# Trials of a nanobody against a leucine-rich repeat domain

The target was a leucine-rich repeat domain superfamily protein from Hexamita inflata.

Target sequence: MTCYKNALNSFTYRHDGSSFSESVLNQFGDYNFSRLNLEQFNVNDLHLNVLRLNLSHNNIFELNFVYCFPNIRVLNILDTLITDFECLKYLQKLRMLFVDEKYFDAVVQILGTDKRKRKIWINGKKLVI

Starting nanobody, numbered sequentially along the chain: QVQLQESGGGSVQAGGSLRLSCVASGSISSIYFRDWYRQAPGKQRELVAGINDDGDPDYGDFVKGRFTISRDNAKNTVYLQMDSLKPEDTAVYYCAAEALGEHGTLDVYWGHGTQVTVSS

Predicted starting complex, target first:
């Protein structure tokens, strides 16, 4: 799934099959959608000013929304239903990731194949990959 | 636990230069980004530049090579060299420090801000 553009130039989310349009003044580039019972995170525009995105503790299962947030430095997807992490390679500025521990090795492998050596924290552990 | 103090702001004519400084003190060992943000009246605060603990810089798109972030680890200080200043660069400039928090949180510490005014 790729970024969508609409006439409102905002993003929305769903947690029960409906959508809200929400313009959020993000003074510091922080978006926190933790613990909102989200089942989908539908993004309909490119959000270049978002640096830190917290989607932890939701029932989302797709990660392709990251194509709408190319400048993310921090992503928290702990306690979600995401199992395919290939989209993380798109996040060239990512420096900190929180992900369920059972996926730690898979994520390290995926990020290690992008051919750009980078230093990143995953679950508080600093790695060179 | 982290305190930040900006200095170096002021008034300058268009085309001029300023150098901002931000000294960090307190519990600085967990800081992994040092940043400069700016906010003009009626606008959202926006990232100007950031530098990670390895010295790799990052810049907002509007900078276009006019500003340079750097750090002096011995003095716990980051700098923002601002050249070719334009009236639209007029804003309050804030330094920030981003640190690893517990339980998957990010702690962000802010300075008080320093005014930069660019006259045409």
């Amino acid at each position: 799934m790729t970024c969508y553009k609409n006439a409102l130039n905002s993003f929305t989310y769903r947690h029960d099959g409906s959508s809200f349009s929400e313009s959020v003044l993000n003074q510091f580039g922080d978006y926190n959608f933790s613990r909102l019972n989200l089942e989908q995170f539908n993004v309909n525009d490119l959000h270049l000013n978002v640096l830190r995105l917290n989607l932890s503790h939701n029932n989302i299962f797709e990660l392709n929304f990251v194509y709408c947030f190319p400048n993310i430095r921090v992503l928290n997807i702990l306690d979600t239903l995401i199992t395919d992490f290939e989209c993380l390679k798109y996040l060239q500025k990512l420096r900190m990731l929180f992900v369920d521990e059972k996926y730690f090795d898979a994520v390290v492998q995926i990020l290690g194949t992008d051919k750009r050596k980078r230093k990143i924290w995953i679950n508080g552990k600093k790695l060179v990959i | 636990q982290v305190q930040l103090q900006e200095s170096g702001g002021g008034s300058v004519q268009a085309g001029g230069s300023l150098r901002l400084s931000c000294v960090a003190s307190g519990s600085i060992s967990s800081i992994y980004f040092r940043d400069w943000y700016r906010q003009a009246p009626g606008k959202q605060r926006e990232l100007v530049a950031g530098i990670n603990d390895d010295g790799d810089p990052d810049y907002g798109d509007f900078v276009k090579g006019r500003f340079t972030i750097s750090r002096d680890n011995a003095k716990n200080t980051v700098y923002l060299q601002m050249d070719s200043l334009k009236p639209e660069d007029t804003a309050v400039y804030y330094c920030a420090a981003e640190a690893l928090g517990e339980h998957g949180t990010l702690d962000v510490y802010w300075g008080h801000g320093t005014q930069v005014t660019v006259s045409s």

All structures and binding effects here were computed, and none were measured.

## CDR1 and CDR3 at the hydrophobic patch

Trial 1. Predicted binding after Y32M/G104L improved. In CDR1, Met32 rested on the target's Met96 and Trp121, as the tyrosine had. In CDR3, Gly104 had only grazed the target, whereas Leu104 lay against its Leu78, Phe98 and Asn123. Covering this largely nonpolar patch probably helped, although the pose also shifted and neither swap was tested alone. This variant became the parent.

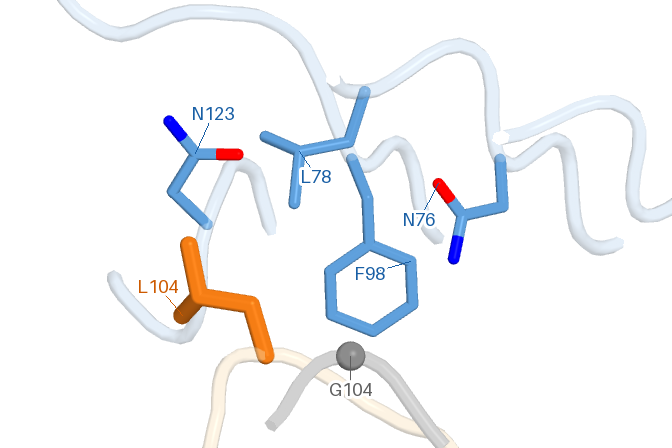
G104L beside the target's Asn76, Leu78, Phe98 and Asn123, with the old side chain gray, the new one orange and target residues blue. Throughout, dashed lines are the polar contacts of just the one model drawn; some don't hold up in repeat predictions, and the text doesn't count them.

## CDR2 and CDR3 along the basic surface

Trial 2. The D56V/T105S variant was dropped, as it was predicted to bind worse. Asp56 in CDR2 had formed a salt bridge with the target's Lys119, while valine found no lasting contact. CDR3 position 105 only brushed the target's Phe98 either way, so the lost charge pair was the likelier cause.

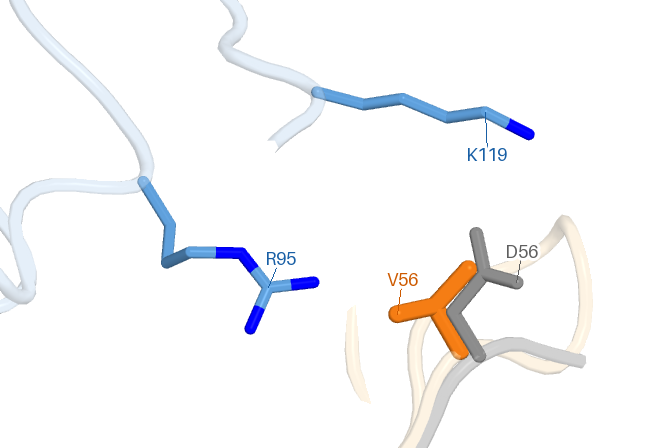
D56V with the target's Arg95 and Lys119.

Trial 3. With D54N/D58G, predicted affinity fell far below the parent's. In CDR2, Asp54 had paired with the target's Lys119 and Lys126, and Asp58 with its Arg73 and Arg95. The neutral replacements hardly reached the target, and the pose moved. The binder's Asp53 picked up new salt bridges, but these apparently could not make up for removing two acids from so basic a surface.

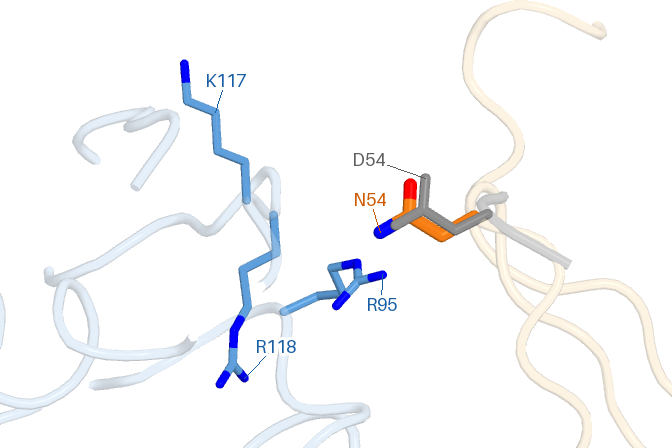
D54N with the target's Arg95, Lys117 and Arg118, the old binder laid onto the new pose.

Trial 4. Modelled binding after D54Y/E98I deteriorated. Tyr54 leaned on the target's Lys119, Lys126 and Val128 and hydrogen-bonded to its Leu127 backbone, but could not form the aspartate's salt bridges. In CDR3, Glu98 had paired with the target's Arg52 and Arg95, whereas isoleucine merely skimmed Arg52. The added packing seemed a poor exchange for the charges.

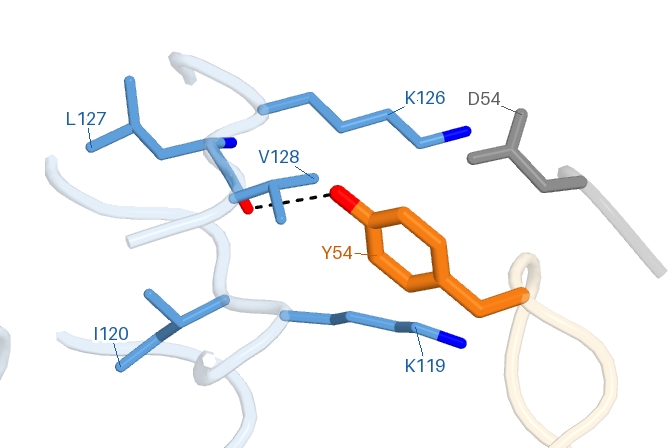
D54Y with the target's Lys119, Ile120, Lys126, Leu127 and Val128.

Trial 5. The D35Y/E98W variant was expected to bind worse and was set aside. Asp35 in CDR1 had bridged to the target's Arg73 and Arg95, while tyrosine scarcely met Arg73. Trp98 lay against the target's Arg52, Arg73 and Val74, but the glutamate's salt bridges were gone. Aromatic rings can stack on arginine, yet this cluster appeared to prefer acids.

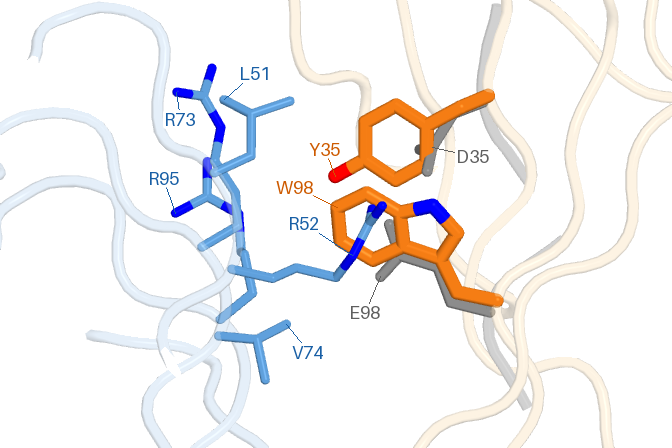
E98W and D35Y with the target's Leu51, Arg52, Arg73, Val74 and Arg95.

## Side chains across the center and edges

Trial 6. With G50N/L100W, computed affinity dropped far below the parent's. Gly50 in CDR2 had made little contact, and Asn50 hydrogen-bonded to the target's Arg73. In CDR3, Trp100 kept the leucine's contacts with the target's Phe98 and Gly124 and added Met96 and Trp121. The binder lost its Asp56 salt bridge and a Gln44 hydrogen bond but gained contacts elsewhere, so the contacts did not explain so large a fall.

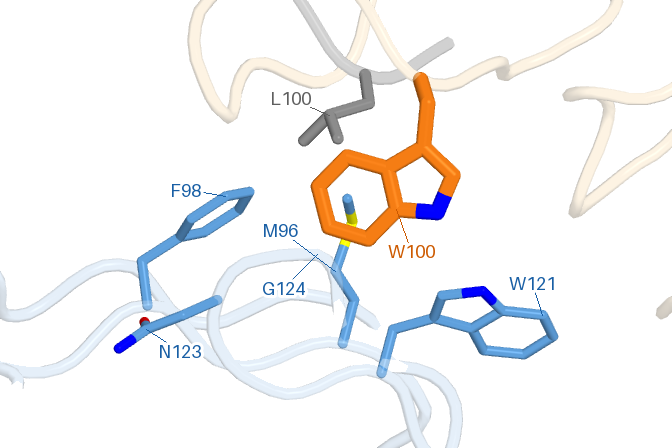
L100W with the target's Met96, Phe98, Trp121, Asn123 and Gly124.

Trial 7. Predicted binding after T105V/V108D deteriorated sharply. In CDR3, Val105 lost the threonine's faint contact with the target's Phe98. Val108 had rested on the target's Arg52, and Asp108 formed a salt bridge with it but also came close to the target's Asp30. Repulsion between these two acids may have outweighed the new pair. The pose shifted too, and the binder's Tyr37 lost its hydrogen bond to Arg52.

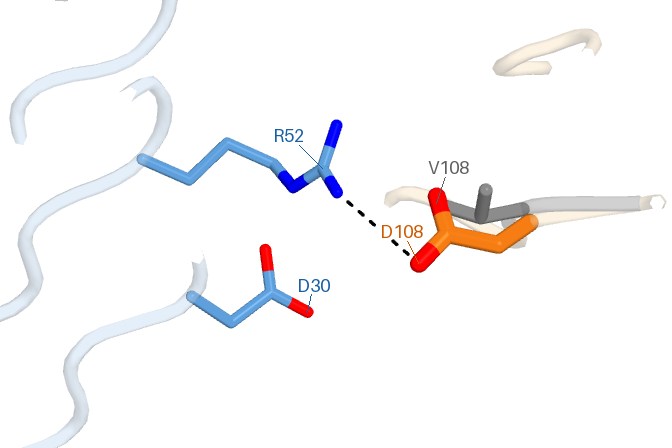
V108D with the target's Asp30 and Arg52, the old binder laid onto the new pose.

Trial 8. The M32S/L104Y variant was discarded, with weaker binding predicted. Ser32 gave up the methionine's hold on the target's Met96 and Trp121, presumably being too short. Tyr104 touched the target's Phe98 and Gly124 but no longer Leu78 or Asn123, and the pose changed. Either loss of nonpolar contact could have mattered.

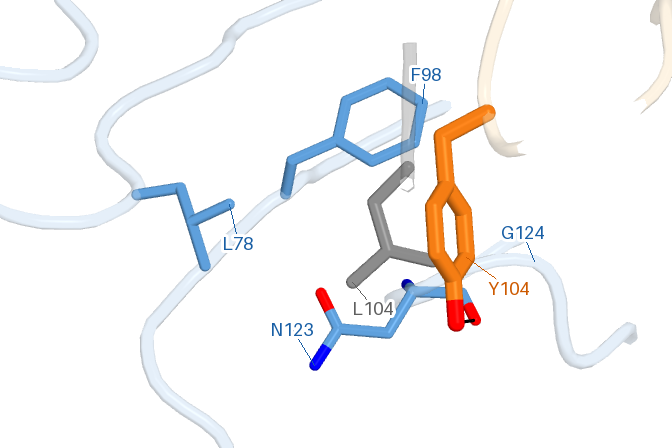
L104Y with the target's Leu78, Phe98, Asn123 and Gly124.

Trial 9. With L104A/L106I, modelled affinity decreased relative to the parent. Of the leucine's three target partners, Ala104 kept only Phe98. Nearby in CDR3, Ile106 still met the target's Val74 and Met96 but traded Phe98 for Arg52. Thinner coverage of the hydrophobic patch was a plausible cause.

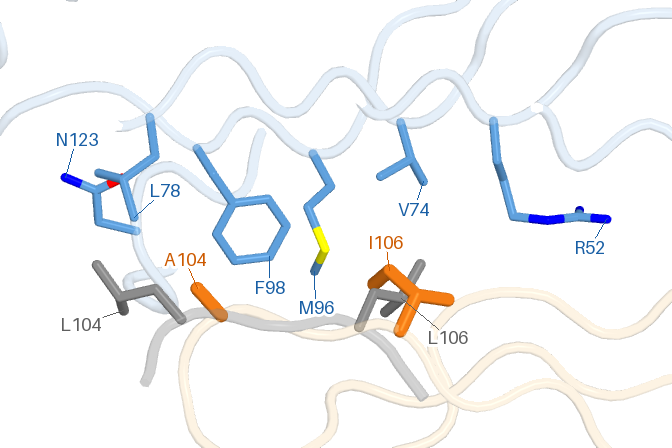
L106I and L104A with the target's Arg52, Val74, Leu78, Met96, Phe98 and Asn123.

## Around the target's Trp121 and Arg52

Trial 10. Computed binding after N52D/D53I improved. In CDR2, Asn52 had only grazed the target's Lys119, whereas Asp52 formed salt bridges with both Arg95 and Lys119 and lay against Trp121. Ile53 gave up the aspartate's bridge to the target's Lys126 and hardly touched Trp121. The acid in effect moved one position, probably to a better spot between two basic residues. Both swaps were carried forward in the new parent.

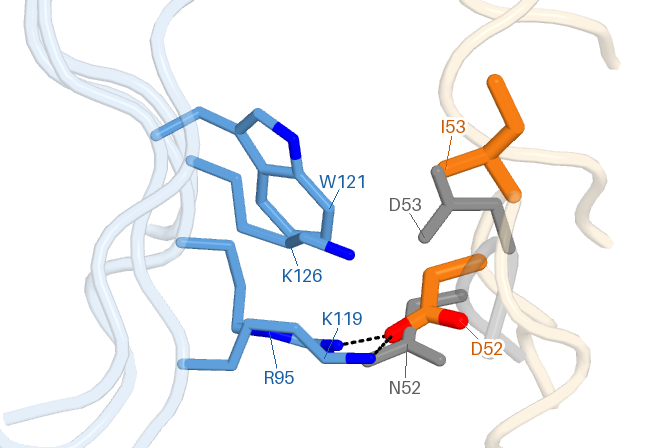
N52D and D53I with the target's Arg95, Lys119, Trp121 and Lys126.

Trial 11. The I53L/V108L variant brought no clear predicted gain or loss, so the parent stayed. Leu53 was as marginal at the target's Trp121 as isoleucine had been, and Leu108 rested on the target's Arg52 like valine. Elsewhere, polar contacts were both gained and lost. Both positions seemed to tolerate these conservative swaps.

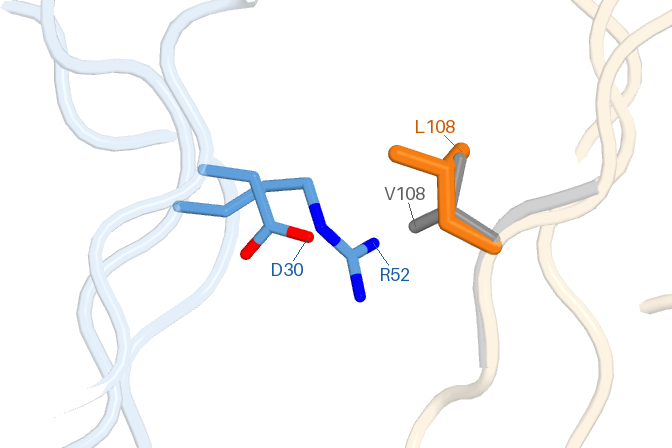
V108L with the target's Asp30 and Arg52.

## Position 104 and the surrounding loops

Trial 12. With L104I/V108A, predicted affinity fell well below the parent's, a large loss. In this parent, Leu104 also made a backbone hydrogen bond to the target's Asn76. Ile104 lost that bond along with Leu78 and Asn123, keeping only Phe98, perhaps because branching next to the backbone fitted poorly. Ala108 no longer held the target's Arg52, which may have added to the cost.

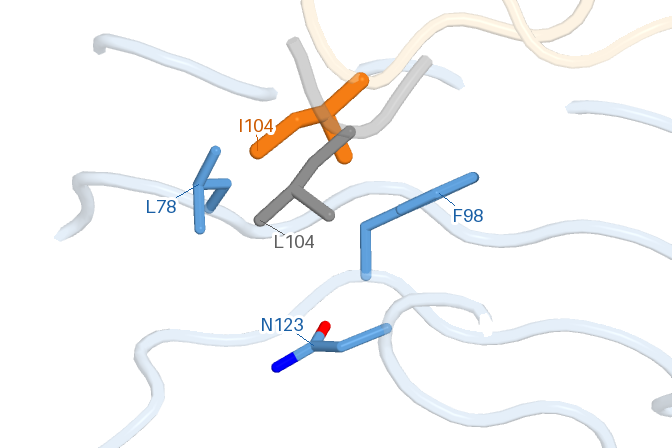
L104I with the target's Leu78, Phe98 and Asn123.

Trial 13. Modelled binding after F33T/L104V deteriorated. Phe33 in CDR1 had spanned the target's Arg95, Met96 and Trp121, while threonine only brushed Met96. Val104 kept the target's Phe98 and Asn123 but lost Leu78 and the Asn76 bond. The binder's Asp35 and Asp52 each lost a salt bridge too, so packing and charge may both have contributed.

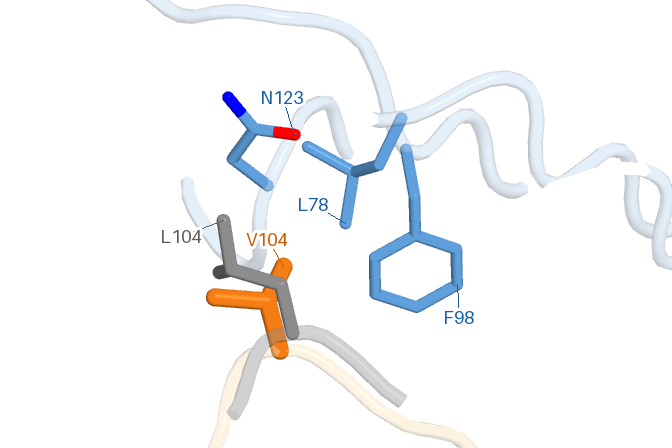
L104V with the target's Leu78, Phe98 and Asn123.

Trial 14. The M32Y/L104Q variant was predicted to bind about as well as the parent, which was retained. Tyr32 kept the target's Met96 and Trp121 and added a hydrogen bond to its Gly124 backbone. Gln104 lost the target's Asn123 but preserved Leu78, Phe98 and the Asn76 bond. Reach and shape may therefore have mattered more than pure hydrophobicity at 104, though Tyr32 could have masked a cost.

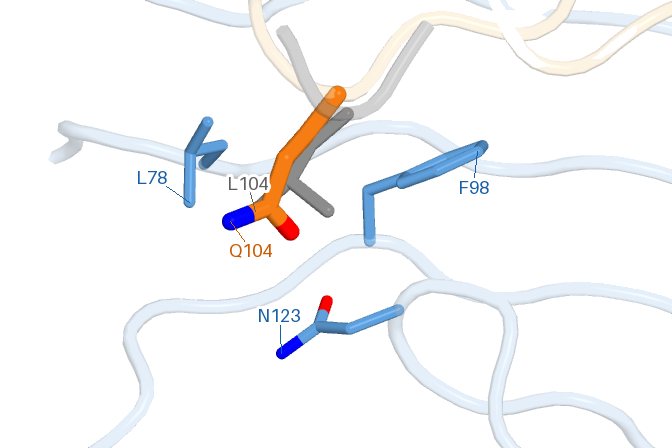
L104Q with the target's Leu78, Phe98 and Asn123.

Trial 15. With D52E/L106I, computed affinity decreased greatly relative to the parent. Glu52 kept both salt bridges but no longer lay against the target's Trp121, and Ile106 met the same target residues as leucine: Val74, Met96 and Phe98. The binder's Phe33 came away from Met96 and Trp121. The longer acid or the differently branched isoleucine may have disturbed the fit, but the contacts only partly explained the size of the loss.

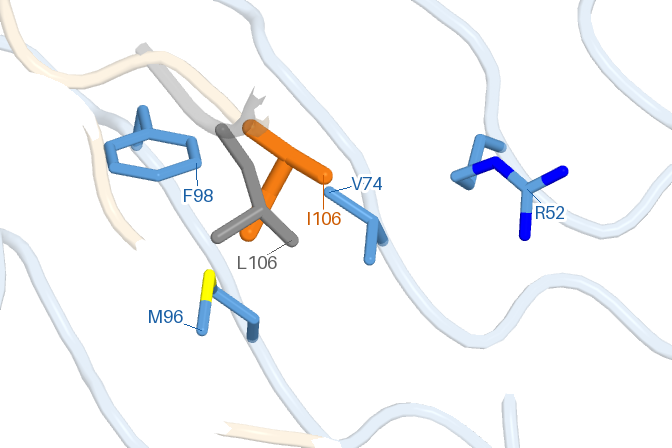
L106I with the target's Arg52, Val74, Met96 and Phe98.

Trial 16. Predicted binding after E98L/L104V deteriorated. Leu98 forfeited the glutamate's salt bridge to the target's Arg52 and made only glancing contacts. Val104 again lost the target's Leu78 and the Asn76 bond. Each swap removed an interaction, and their shares could not be separated.

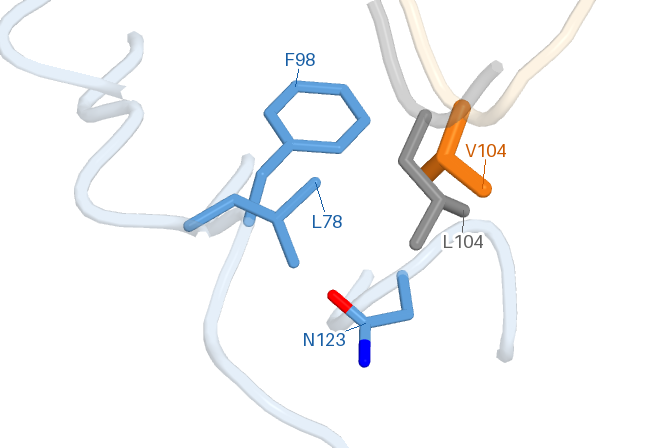
L104V with the target's Leu78, Phe98 and Asn123.

## The whole interface

The best design came from trial 10 and carried Y32M/N52D/D53I/G104L. It was predicted to bind far better than the start, with a confidently modelled interface.

Final sequence: QVQLQESGGGSVQAGGSLRLSCVASGSISSIMFRDWYRQAPGKQRELVAGIDIDGDPDYGDFVKGRFTISRDNAKNTVYLQMDSLKPEDTAVYYCAAEALGEHLTLDVYWGHGTQVTVSS

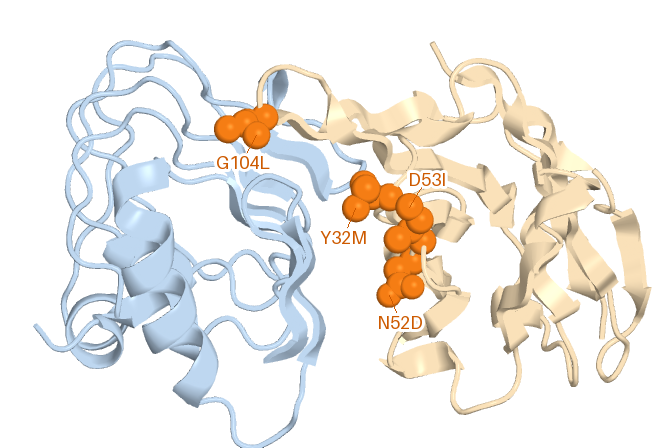
The whole final complex, target pale blue and binder pale orange, with side chains that differ from the start as orange spheres.

The predictions favored acids facing the target's Arg52, Arg73, Arg95, Lys119 and Lys126, supplied by the binder's Asp35, Asp52, Asp54, Asp56, Asp58 and Glu98. They also favored close packing over the target's Val74, Leu78, Met96, Phe98 and Trp121. On the binder, that meant methionine or tyrosine at 32, phenylalanine at 33, leucines at 100 and 106, and at 104 a side chain that reached Leu78, such as leucine or possibly glutamine. Valine or leucine suited 108. The framework's Tyr37, Arg45, Leu47 and Trp110 completed the interface but were never varied.

Because swaps came in pairs, the warnings for single positions remain inferences. The predictions disfavored neutralizing those six acids, placing an acid at 108 near the target's Asp30, shrinking 32, 33 or 108, and putting alanine, valine, isoleucine or tyrosine at 104. They also counseled caution with extra bulk at 50 and 100, and with swaps as mild as glutamate at 52 or isoleucine at 106.